Nanobody design against a Comamonadaceae antitoxin Xre/MbcA/ParS-like toxin-binding domain-containing protein

Target sequence: MTRDIYVSAAEAAALLREGQQYRHDRLRAADMITVEEAGLIMGVDDSTIAAWIVAGKCIGLGDPDGAMKLPRWQFEPSAWSSIQRIGRSLGTRDCWQIFDFLETPASALGGLTPRVALEQGMPVQRVLAAATAYAH

Starting nanobody, numbered sequentially rather than by an antibody scheme: QVQLVESGGGLVQPGGRLRLSCAASGFTSKIFLMQWYRQSPGTERELVAAIYVRAGRTDYGDSVKGRFTISRDNAKTTVYLEMNSLKPEDTATYYCSANDEDDQYWGRGTQVTVSS

A model of the two together, with the target as the first chain:
Amino acid sequence: MTRDIYVSAAEAAALLREGQQYRHDRLRAADMITVEEAGLIMGVDDSTIAAWIVAGKCIGLGDPDGAMKLPRWQFEPSAWSSIQRIGRSLGTRDCWQIFDFLETPASALGGLTPRVALEQGMPVQRVLAAATAYAH
Amino acid sequence: QVQLVESGGGLVQPGGRLRLSCAASGFTSKIFLMQWYRQSPGTERELVAAIYVRAGRTDYGDSVKGRFTISRDNAKTTVYLEMNSLKPEDTATYYCSANDEDDQYWGRGTQVTVSS
Repeated sequence: MTRDIYVSAAEAAALLREGQQYRHDRLRAADMITVEEAGLIMGVDDSTIAAWIVAGKCIGLGDPDGAMKLPRWQFEPSAWSSIQRIGRSLGTRDCWQIFDFLETPASALGGLTPRVALEQGMPVQRVLAAATAYAH
Repeated sequence: QVQLVESGGGLVQPGGRLRLSCAASGFTSKIFLMQWYRQSPGTERELVAAIYVRAGRTDYGDSVKGRFTISRDNAKTTVYLEMNSLKPEDTATYYCSANDEDDQYWGRGTQVTVSS
């Protein structure tokens, strides 16, 4: 039987370490805020922010050490209004999957990331269509 | 029963001004965000202005920055859109939107026509 590509155990372990390092570094970037900071921006209690993360209304990214970080840019009014709809179009409540979609360039968006497309005022329906296509 | 009632639309000459109002009622949860959107025939709705009504933070679409101002009443249940230096390209149906902690709601819209 002919196989397309195989990855050794050592290569797989190296890829996992790179992915773990990426997430670790990403959570420490300046655009990552706390639940308390998000509550101040939105004018709601910390418990409301936590409930929104569980409900898929906004993105919360957990550190194994228990620190919760949230991308600040999702709390711009235009972006926030779209987050739950994007998660639904992706078919997931996994915040890392939703976050990775939003920061991955898409040909359906002319090479823009979904995040930048939303910031530039691209119609939300185009981003939702890209999310549906991305999920399959 | 939740209601959003827009008012203040109409016909105005280029360079003119209008003030739109949106009154929210019947909400059982506190409203935290109110927005104005607009739509012309053959286009998609675009964000015009937004306010986090409890935090006070505002945001505007690029095409209206410096000309439009969103504000709120003290009860945080009514928002206003002050529209100055109106242009023909501002002609659209203007929709109010409000979010409580659970859902987003839309008004029926009010027509703004800028024409000489």

All structures and binding effects described here are computed, and none has been measured.

1. Phe32→Glu, Arg57→Phe and Asp102→Thr together lower the starting binder's predicted affinity. Originally, Phe32 in CDR1 rests against target Met42, Val44, Trp52 and Trp80, binder Arg57 forms a salt bridge with target Glu76, and Asp102 has a backbone hydrogen bond to target Lys57. The mutant cannot be placed reliably, so its contacts are unknown.

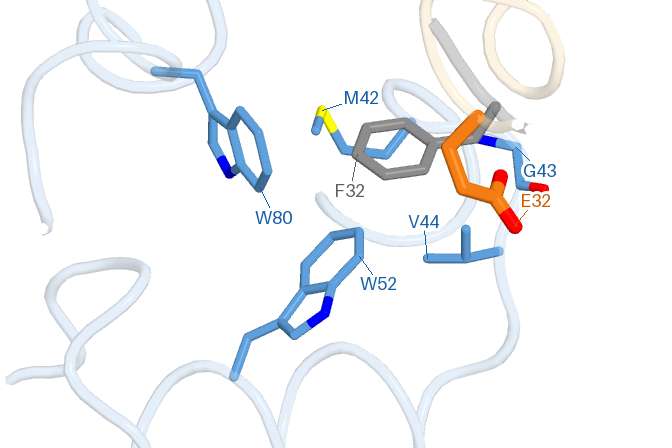
Phe32→Glu overlaid on the earlier pose, with the old side chain gray, the new one orange, and target Met42, Gly43, Val44, Trp52 and Trp80 blue. Dashes in these pictures mark polar contacts in a single prediction; the text counts only contacts that most of the models share.

2. Gln35→Leu, Arg57→Thr and Glu101→Leu, also made in the starting binder, are computed to be unfavorable. Threonine cannot keep the salt bridge to target Glu76, and Glu101 in CDR3 originally lies against target Thr48 and Trp52. No dependable pose emerges to show which change matters.

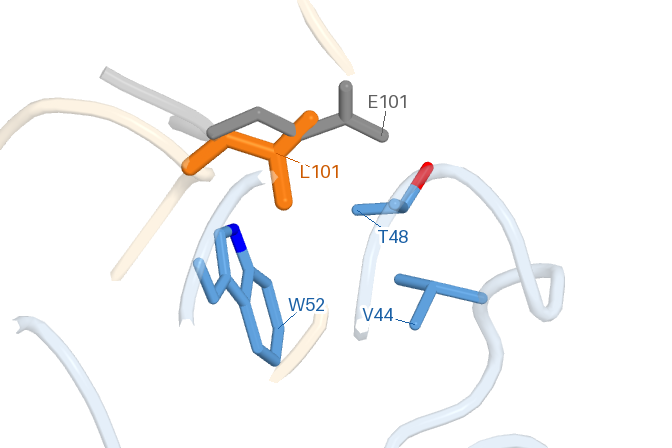
Glu101→Leu beside target Val44, Thr48 and Trp52.

3. With Phe32→Asp and Asp103→Tyr, predicted affinity is lower, and the starting design stays. Binder Asp103 has no stable contact to lose, whereas Phe32 covers a hydrophobic patch. Removing that ring may be costly, but the mutant's placement is too uncertain to tell.

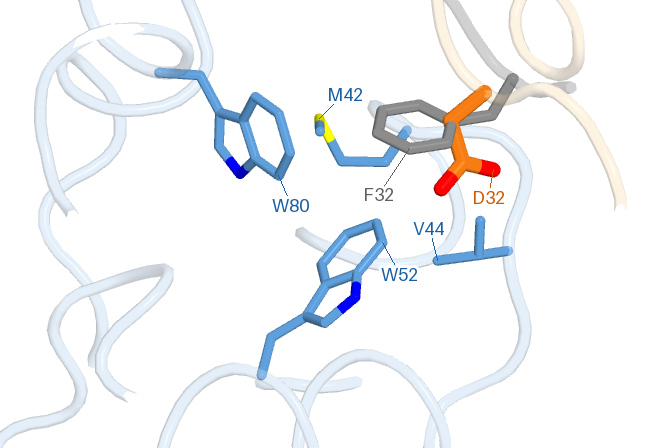
Phe32→Asp overlaid on the earlier pose, with target Met42, Val44, Trp52 and Trp80.

4. Leu33→Met, Ala50→Val and Asp103→Tyr give much higher predicted affinity, and this mutant becomes the best design so far. Where binder Leu33 has no lasting contact, methionine reaches target Met42, Phe75, Pro77 and Trp80, plausibly because its flexible chain fits among these nonpolar groups. Val50 stays on target Pro77, and Tyr103 only grazes target Ser81. The binder also shifts: its Gln35 and Leu47 settle on Pro77, and its Tyr52 on target Ile41. Lost contacts include Phe32 with target Trp80 and the salt bridge to target Glu76.

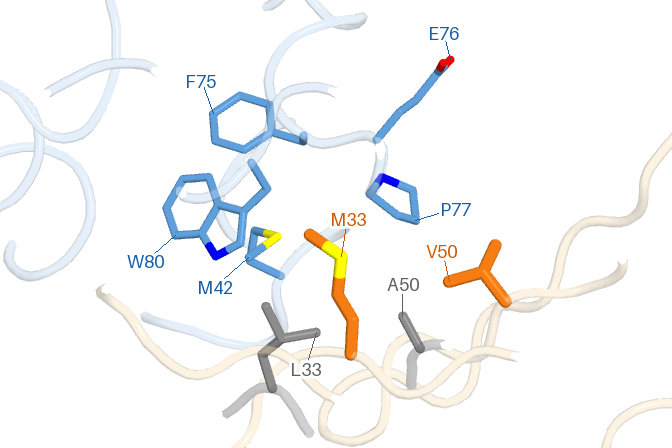
Leu33→Met and Ala50→Val with target Met42, Phe75, Glu76, Pro77 and Trp80.

5. The reversions Met33→Leu and Val50→Ala are computed to be strongly unfavorable. Without the packing of Met33 and Val50 around target Pro77, the binder has no well-defined pose. Tyr103 is still present, so it is not enough for the previous gain, which depends on one or both of the reverted positions.

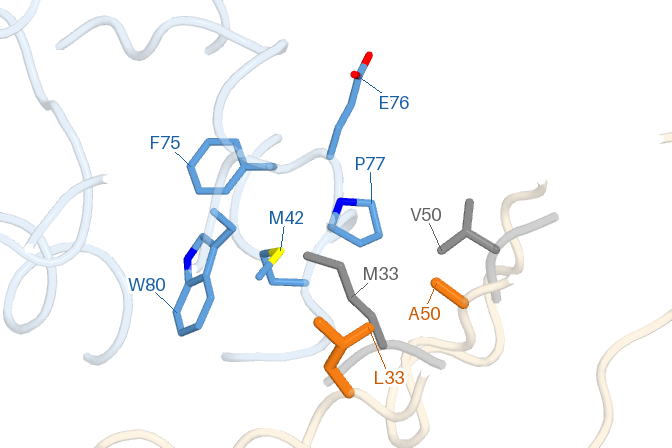
Met33→Leu and Val50→Ala with target Met42, Phe75, Glu76, Pro77 and Trp80.

6. Combining Phe32→Val, Val50→Tyr and Glu101→Leu lowers predicted affinity sharply. The small Val32 keeps target Met42 but no longer reaches Val44 or Trp52, while binder Tyr50 remains on target Pro77. Leu101 trades a hydrogen bond to target Trp52 and a salt bridge to target Lys57 for nonpolar contact with both and with Trp80. Reduced coverage at position 32 or a poor fit at 50 could contribute.

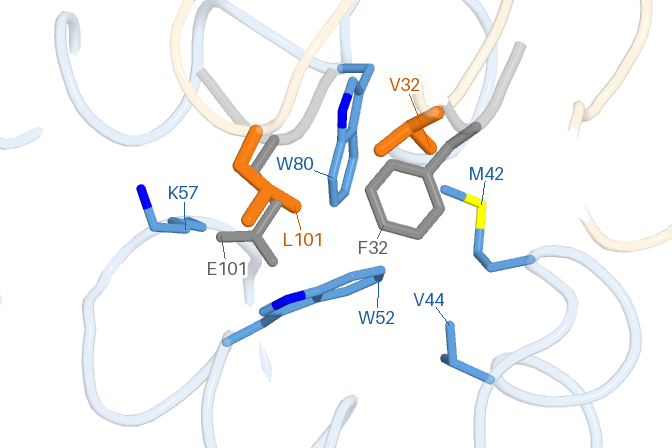
Glu101→Leu and Phe32→Val with target Met42, Val44, Trp52, Lys57 and Trp80.

7. The binder changes Arg54→Gly, Arg57→Lys and Asp102→Asn are computed to be unfavorable. Gly54 loses most of the contact with target Gly43, and binder position 57 only brushes target Ile41 either way. Neutral Asn102 gives up the salt bridge to target Lys57, a possible cause of the decline, and Glu101 no longer rests on target Trp52.

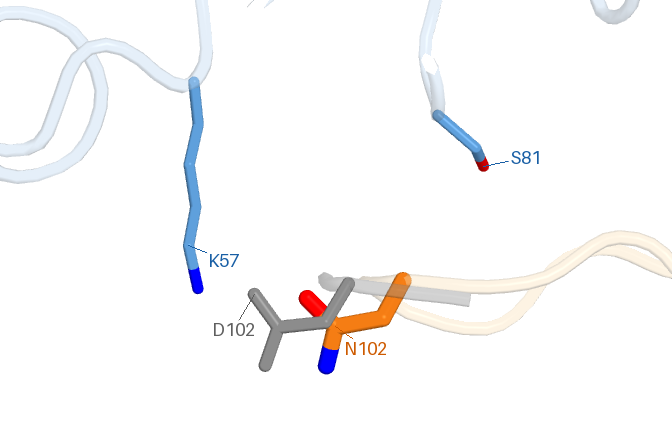
Asp102→Asn near target Lys57 and Ser81.

8. Lys30→Arg with Met33→Pro gives far lower predicted affinity and no reliable pose. Binder Lys30 has no regular partner, so the likelier cause is losing Met33 from among target Met42, Phe75, Pro77 and Trp80. Proline lacks that reach and may also distort the backbone.

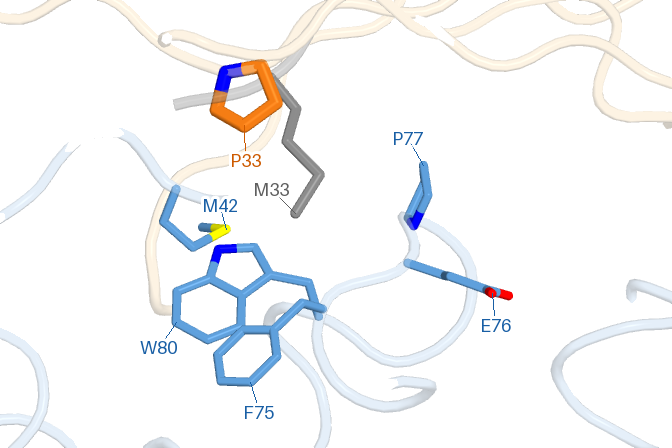
Met33→Pro overlaid on the earlier pose, with target Met42, Phe75, Glu76, Pro77 and Trp80.

9. After Arg57→Leu and Glu101→Met in the binder, predicted affinity is about the same, and neither change is kept. Leu57 makes fuller contact with target Ile41. Met101 lies against target Trp52, Lys57 and Trp80 without glutamate's polar bonds, and binder Phe32 leaves target Val44. The added packing may roughly offset these losses.

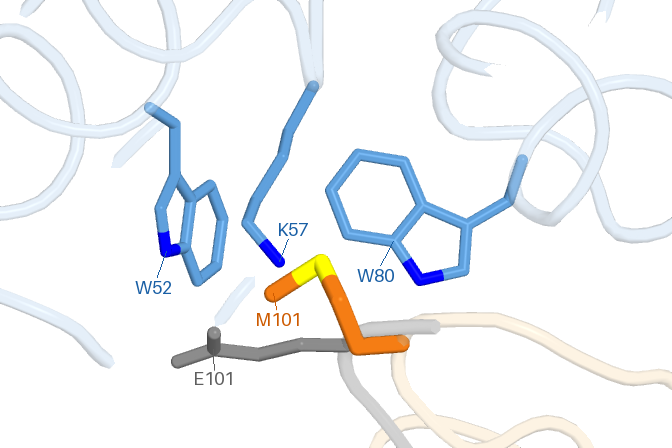
Glu101→Met beside target Trp52, Lys57 and Trp80.

10. The mutant carrying Tyr52→Lys, Ala55→Tyr and Glu101→Asp is computed to be highly unfavorable. In the best design so far, binder Tyr52 sits against target Ile41, Met42 and Phe75 and hydrogen-bonds to the Phe75 backbone, a role lysine is unlikely to fill. Tyr55 adds bulk near target Leu40, Ile41 and Gly43, and Asp101 shortens the reach toward target Lys57. With no trustworthy pose, these explanations remain tentative.

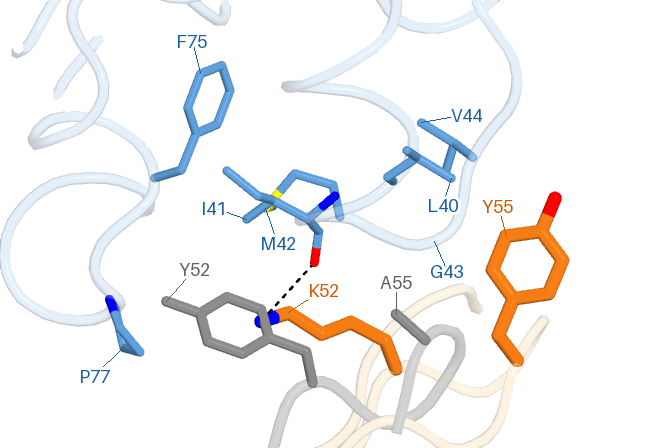
Tyr52→Lys and Ala55→Tyr with target Leu40 through Val44, Phe75 and Pro77.

11. Glu101→Leu and Tyr103→Ile leave predicted affinity essentially unchanged and are not carried forward. Leu101 gives up polar bonds but contacts target Trp52, Lys57 and Trp80, while Ile103, like tyrosine, skims target Ser81. This tolerance suggests that Leu101 is not the main problem in mutant 6.

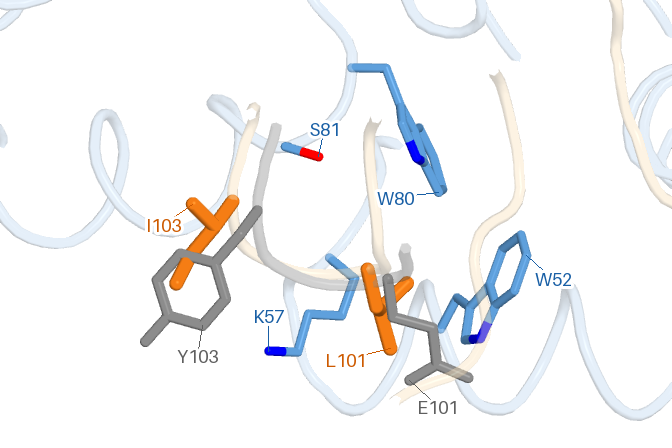
Glu101→Leu and Tyr103→Ile with target Trp52, Lys57, Trp80 and Ser81.

12. With Met33→Phe, Val50→Ala and Tyr103→Asp, predicted affinity is lower. Phe33 retains target Met42, Pro77 and Trp80 but misses Phe75, and Ala50 hardly reaches Pro77. Binder Leu47 and Asn99 also lose their packing against Pro77 and Trp80, respectively. A new backbone hydrogen bond between Asp103 and target Ser81 apparently cannot make up for the looser fit.

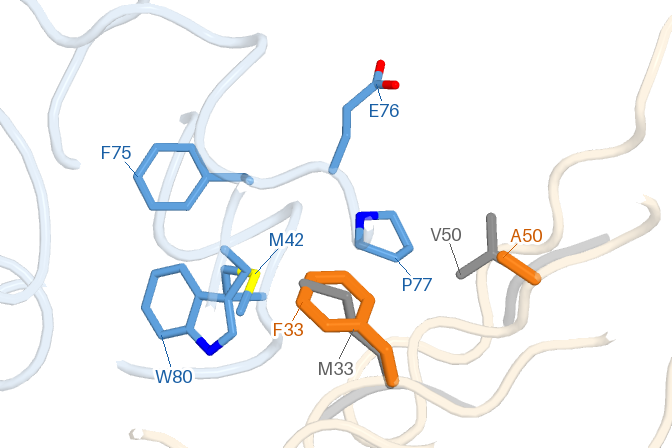
Met33→Phe and Val50→Ala with target Met42, Phe75, Glu76, Pro77 and Trp80.

13. Ala55→Thr, Tyr103→Gly and Gln104→Glu are computed to be very unfavorable. The replaced binder residues make only glancing contacts, which do not explain the drop or why the mutant lacks a clear pose. Glycine might loosen CDR3, or the added negative charge might be poorly tolerated.

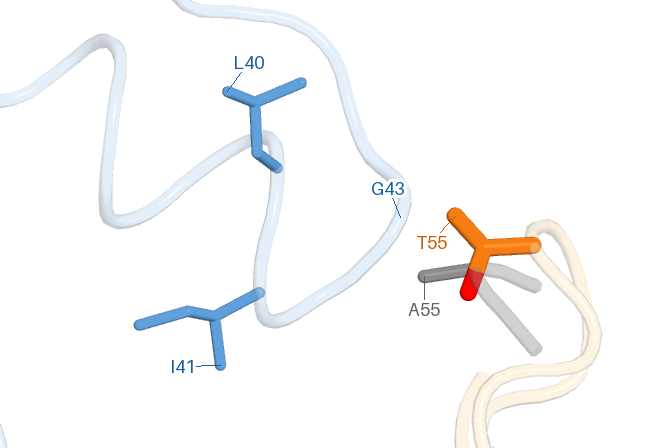
Ala55→Thr near target Leu40, Ile41 and Gly43.

14. Phe32→Met plus Asp102→Tyr lowers predicted affinity. Met32 holds target Met42 and Trp52 but not Val44, which binder Arg54 picks up. Tyr102 leans on target Lys57 without pairing with its charge, Glu101 loses its hold on target Trp52, and binder Leu47 leaves target Pro77. As in mutant 7, the missing salt bridge may matter.

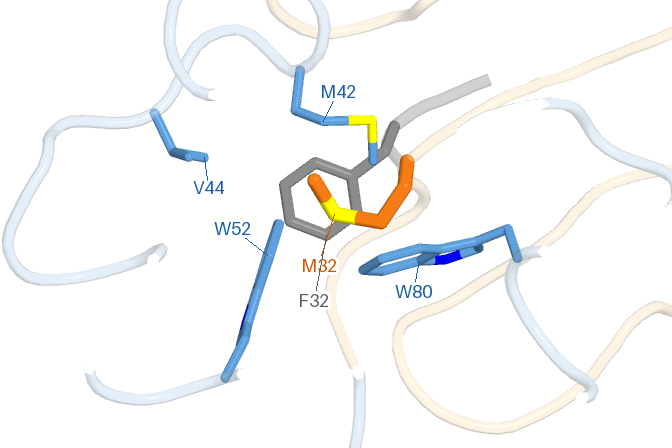
Phe32→Met among target Met42, Val44, Trp52 and Trp80.

15. Phe32→Leu and Ala55→Thr are computed to be favorable, making this the best design so far. Leu32 keeps target Met42 and Trp52 and exchanges Val44 for Trp80. Thr55 hydrogen-bonds to the backbone of target Ile41, which alanine only brushes, and binder framework residue Glu44 meets target Gly121. Either change could supply the gain, and Thr55 now seems an unlikely sole cause of the drop in mutant 13.

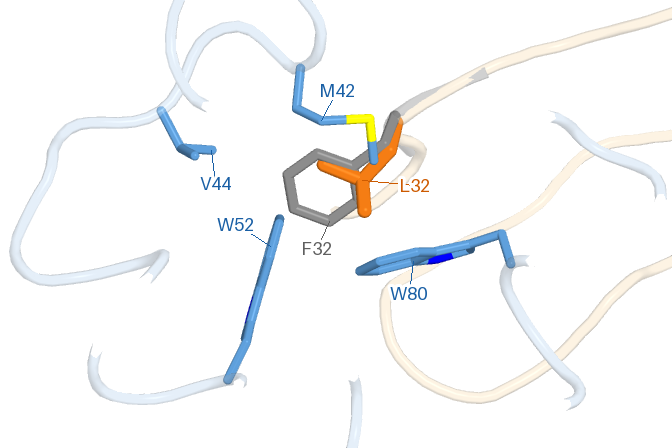
Phe32→Leu among target Met42, Val44, Trp52 and Trp80.

16. Adding Leu32→Asp, Val50→Phe and Val53→Thr raises predicted affinity, and all three are kept. Asp32 loses target Trp52 but stays against Met42 and Trp80 and hydrogen-bonds to the latter, which may help accommodate its charge. The larger Phe50 spans target Glu76 as well as Pro77, while position 53 has no persistent contact before or after. Binder Met33 gains target Glu76, and Arg54 gains target Val44 and a hydrogen bond to the Met42 backbone, although Thr55 loses its bond to Ile41. Asp32 also occurs in mutant 3, so its value may depend on its neighbors.

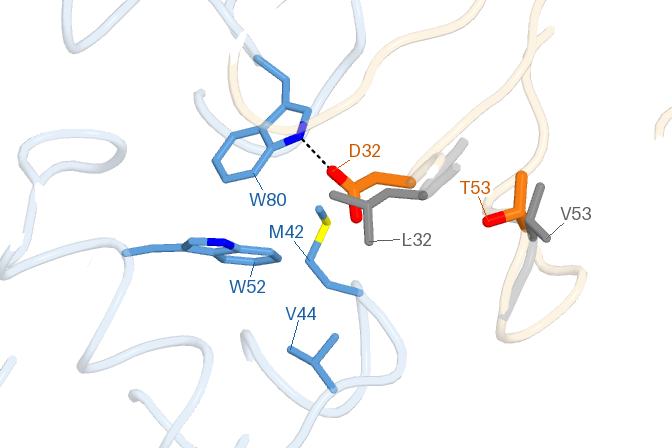
Leu32→Asp and Val53→Thr with target Met42, Val44, Trp52 and Trp80.

17. For the binder with Phe50→Tyr and Tyr52→Gln, predicted affinity is much lower. Tyr50 keeps the ring's contacts and adds a hydrogen bond to target Glu76. Gln52 retains target Met42 but loses Ile41 and the bond to the Phe75 backbone. Losing binder Tyr52 is the more evident explanation, although Tyr50 also accompanies the large drop in mutant 6.

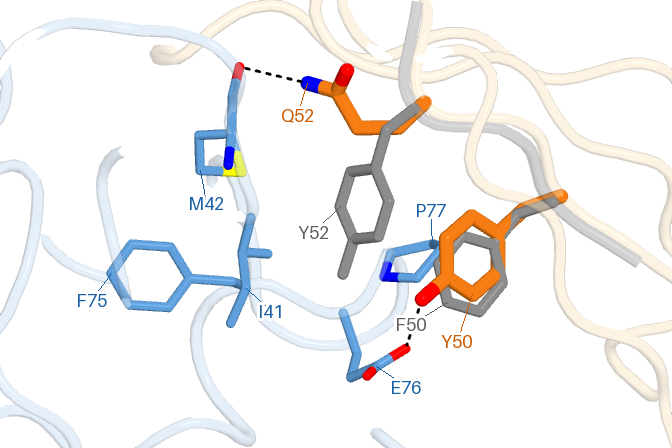
Tyr52→Gln and Phe50→Tyr with target Ile41, Met42, Phe75, Glu76 and Pro77.

The best design overall is mutant 16, with far higher predicted affinity than the start and a confidently modelled interface. It carries Phe32→Asp, Leu33→Met, Ala50→Phe, Val53→Thr, Ala55→Thr and Asp103→Tyr.

Final sequence: QVQLVESGGGLVQPGGRLRLSCAASGFTSKIDMMQWYRQSPGTERELVAFIYTRTGRTDYGDSVKGRFTISRDNAKTTVYLEMNSLKPEDTATYYCSANDEDYQYWGRGTQVTVSS

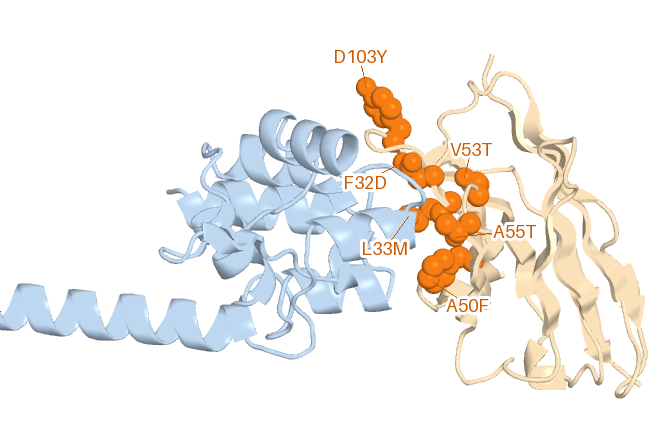
The final complex, with the target pale blue, the binder pale orange and side chains that differ from the start as orange spheres.

The predictions favor a binder that covers the nonpolar surface around target Met42, Pro77 and Trp80. The preferred combination has a flexible methionine at binder position 33, a hydrophobic valine or phenylalanine at 50, and a tyrosine at 52 that both packs and bonds to the target Phe75 backbone. At binder position 32, leucine or aspartate reaching target Trp80 accompanies predicted gains, aspartate only alongside Met33 and Phe50. Around this core, the predictions favor keeping binder Arg54 against target Gly43 and the acidic Asp102 paired with target Lys57. Binder position 101 accepts glutamate, leucine or methionine against target Trp52.

Changes to avoid, on these predictions, are replacing binder Met33 or Tyr52, neutralizing Asp102, putting alanine or tyrosine at 50, and combining Gly103 with Glu104. Every mutant carries several changes, so these preferences for individual positions remain inferences.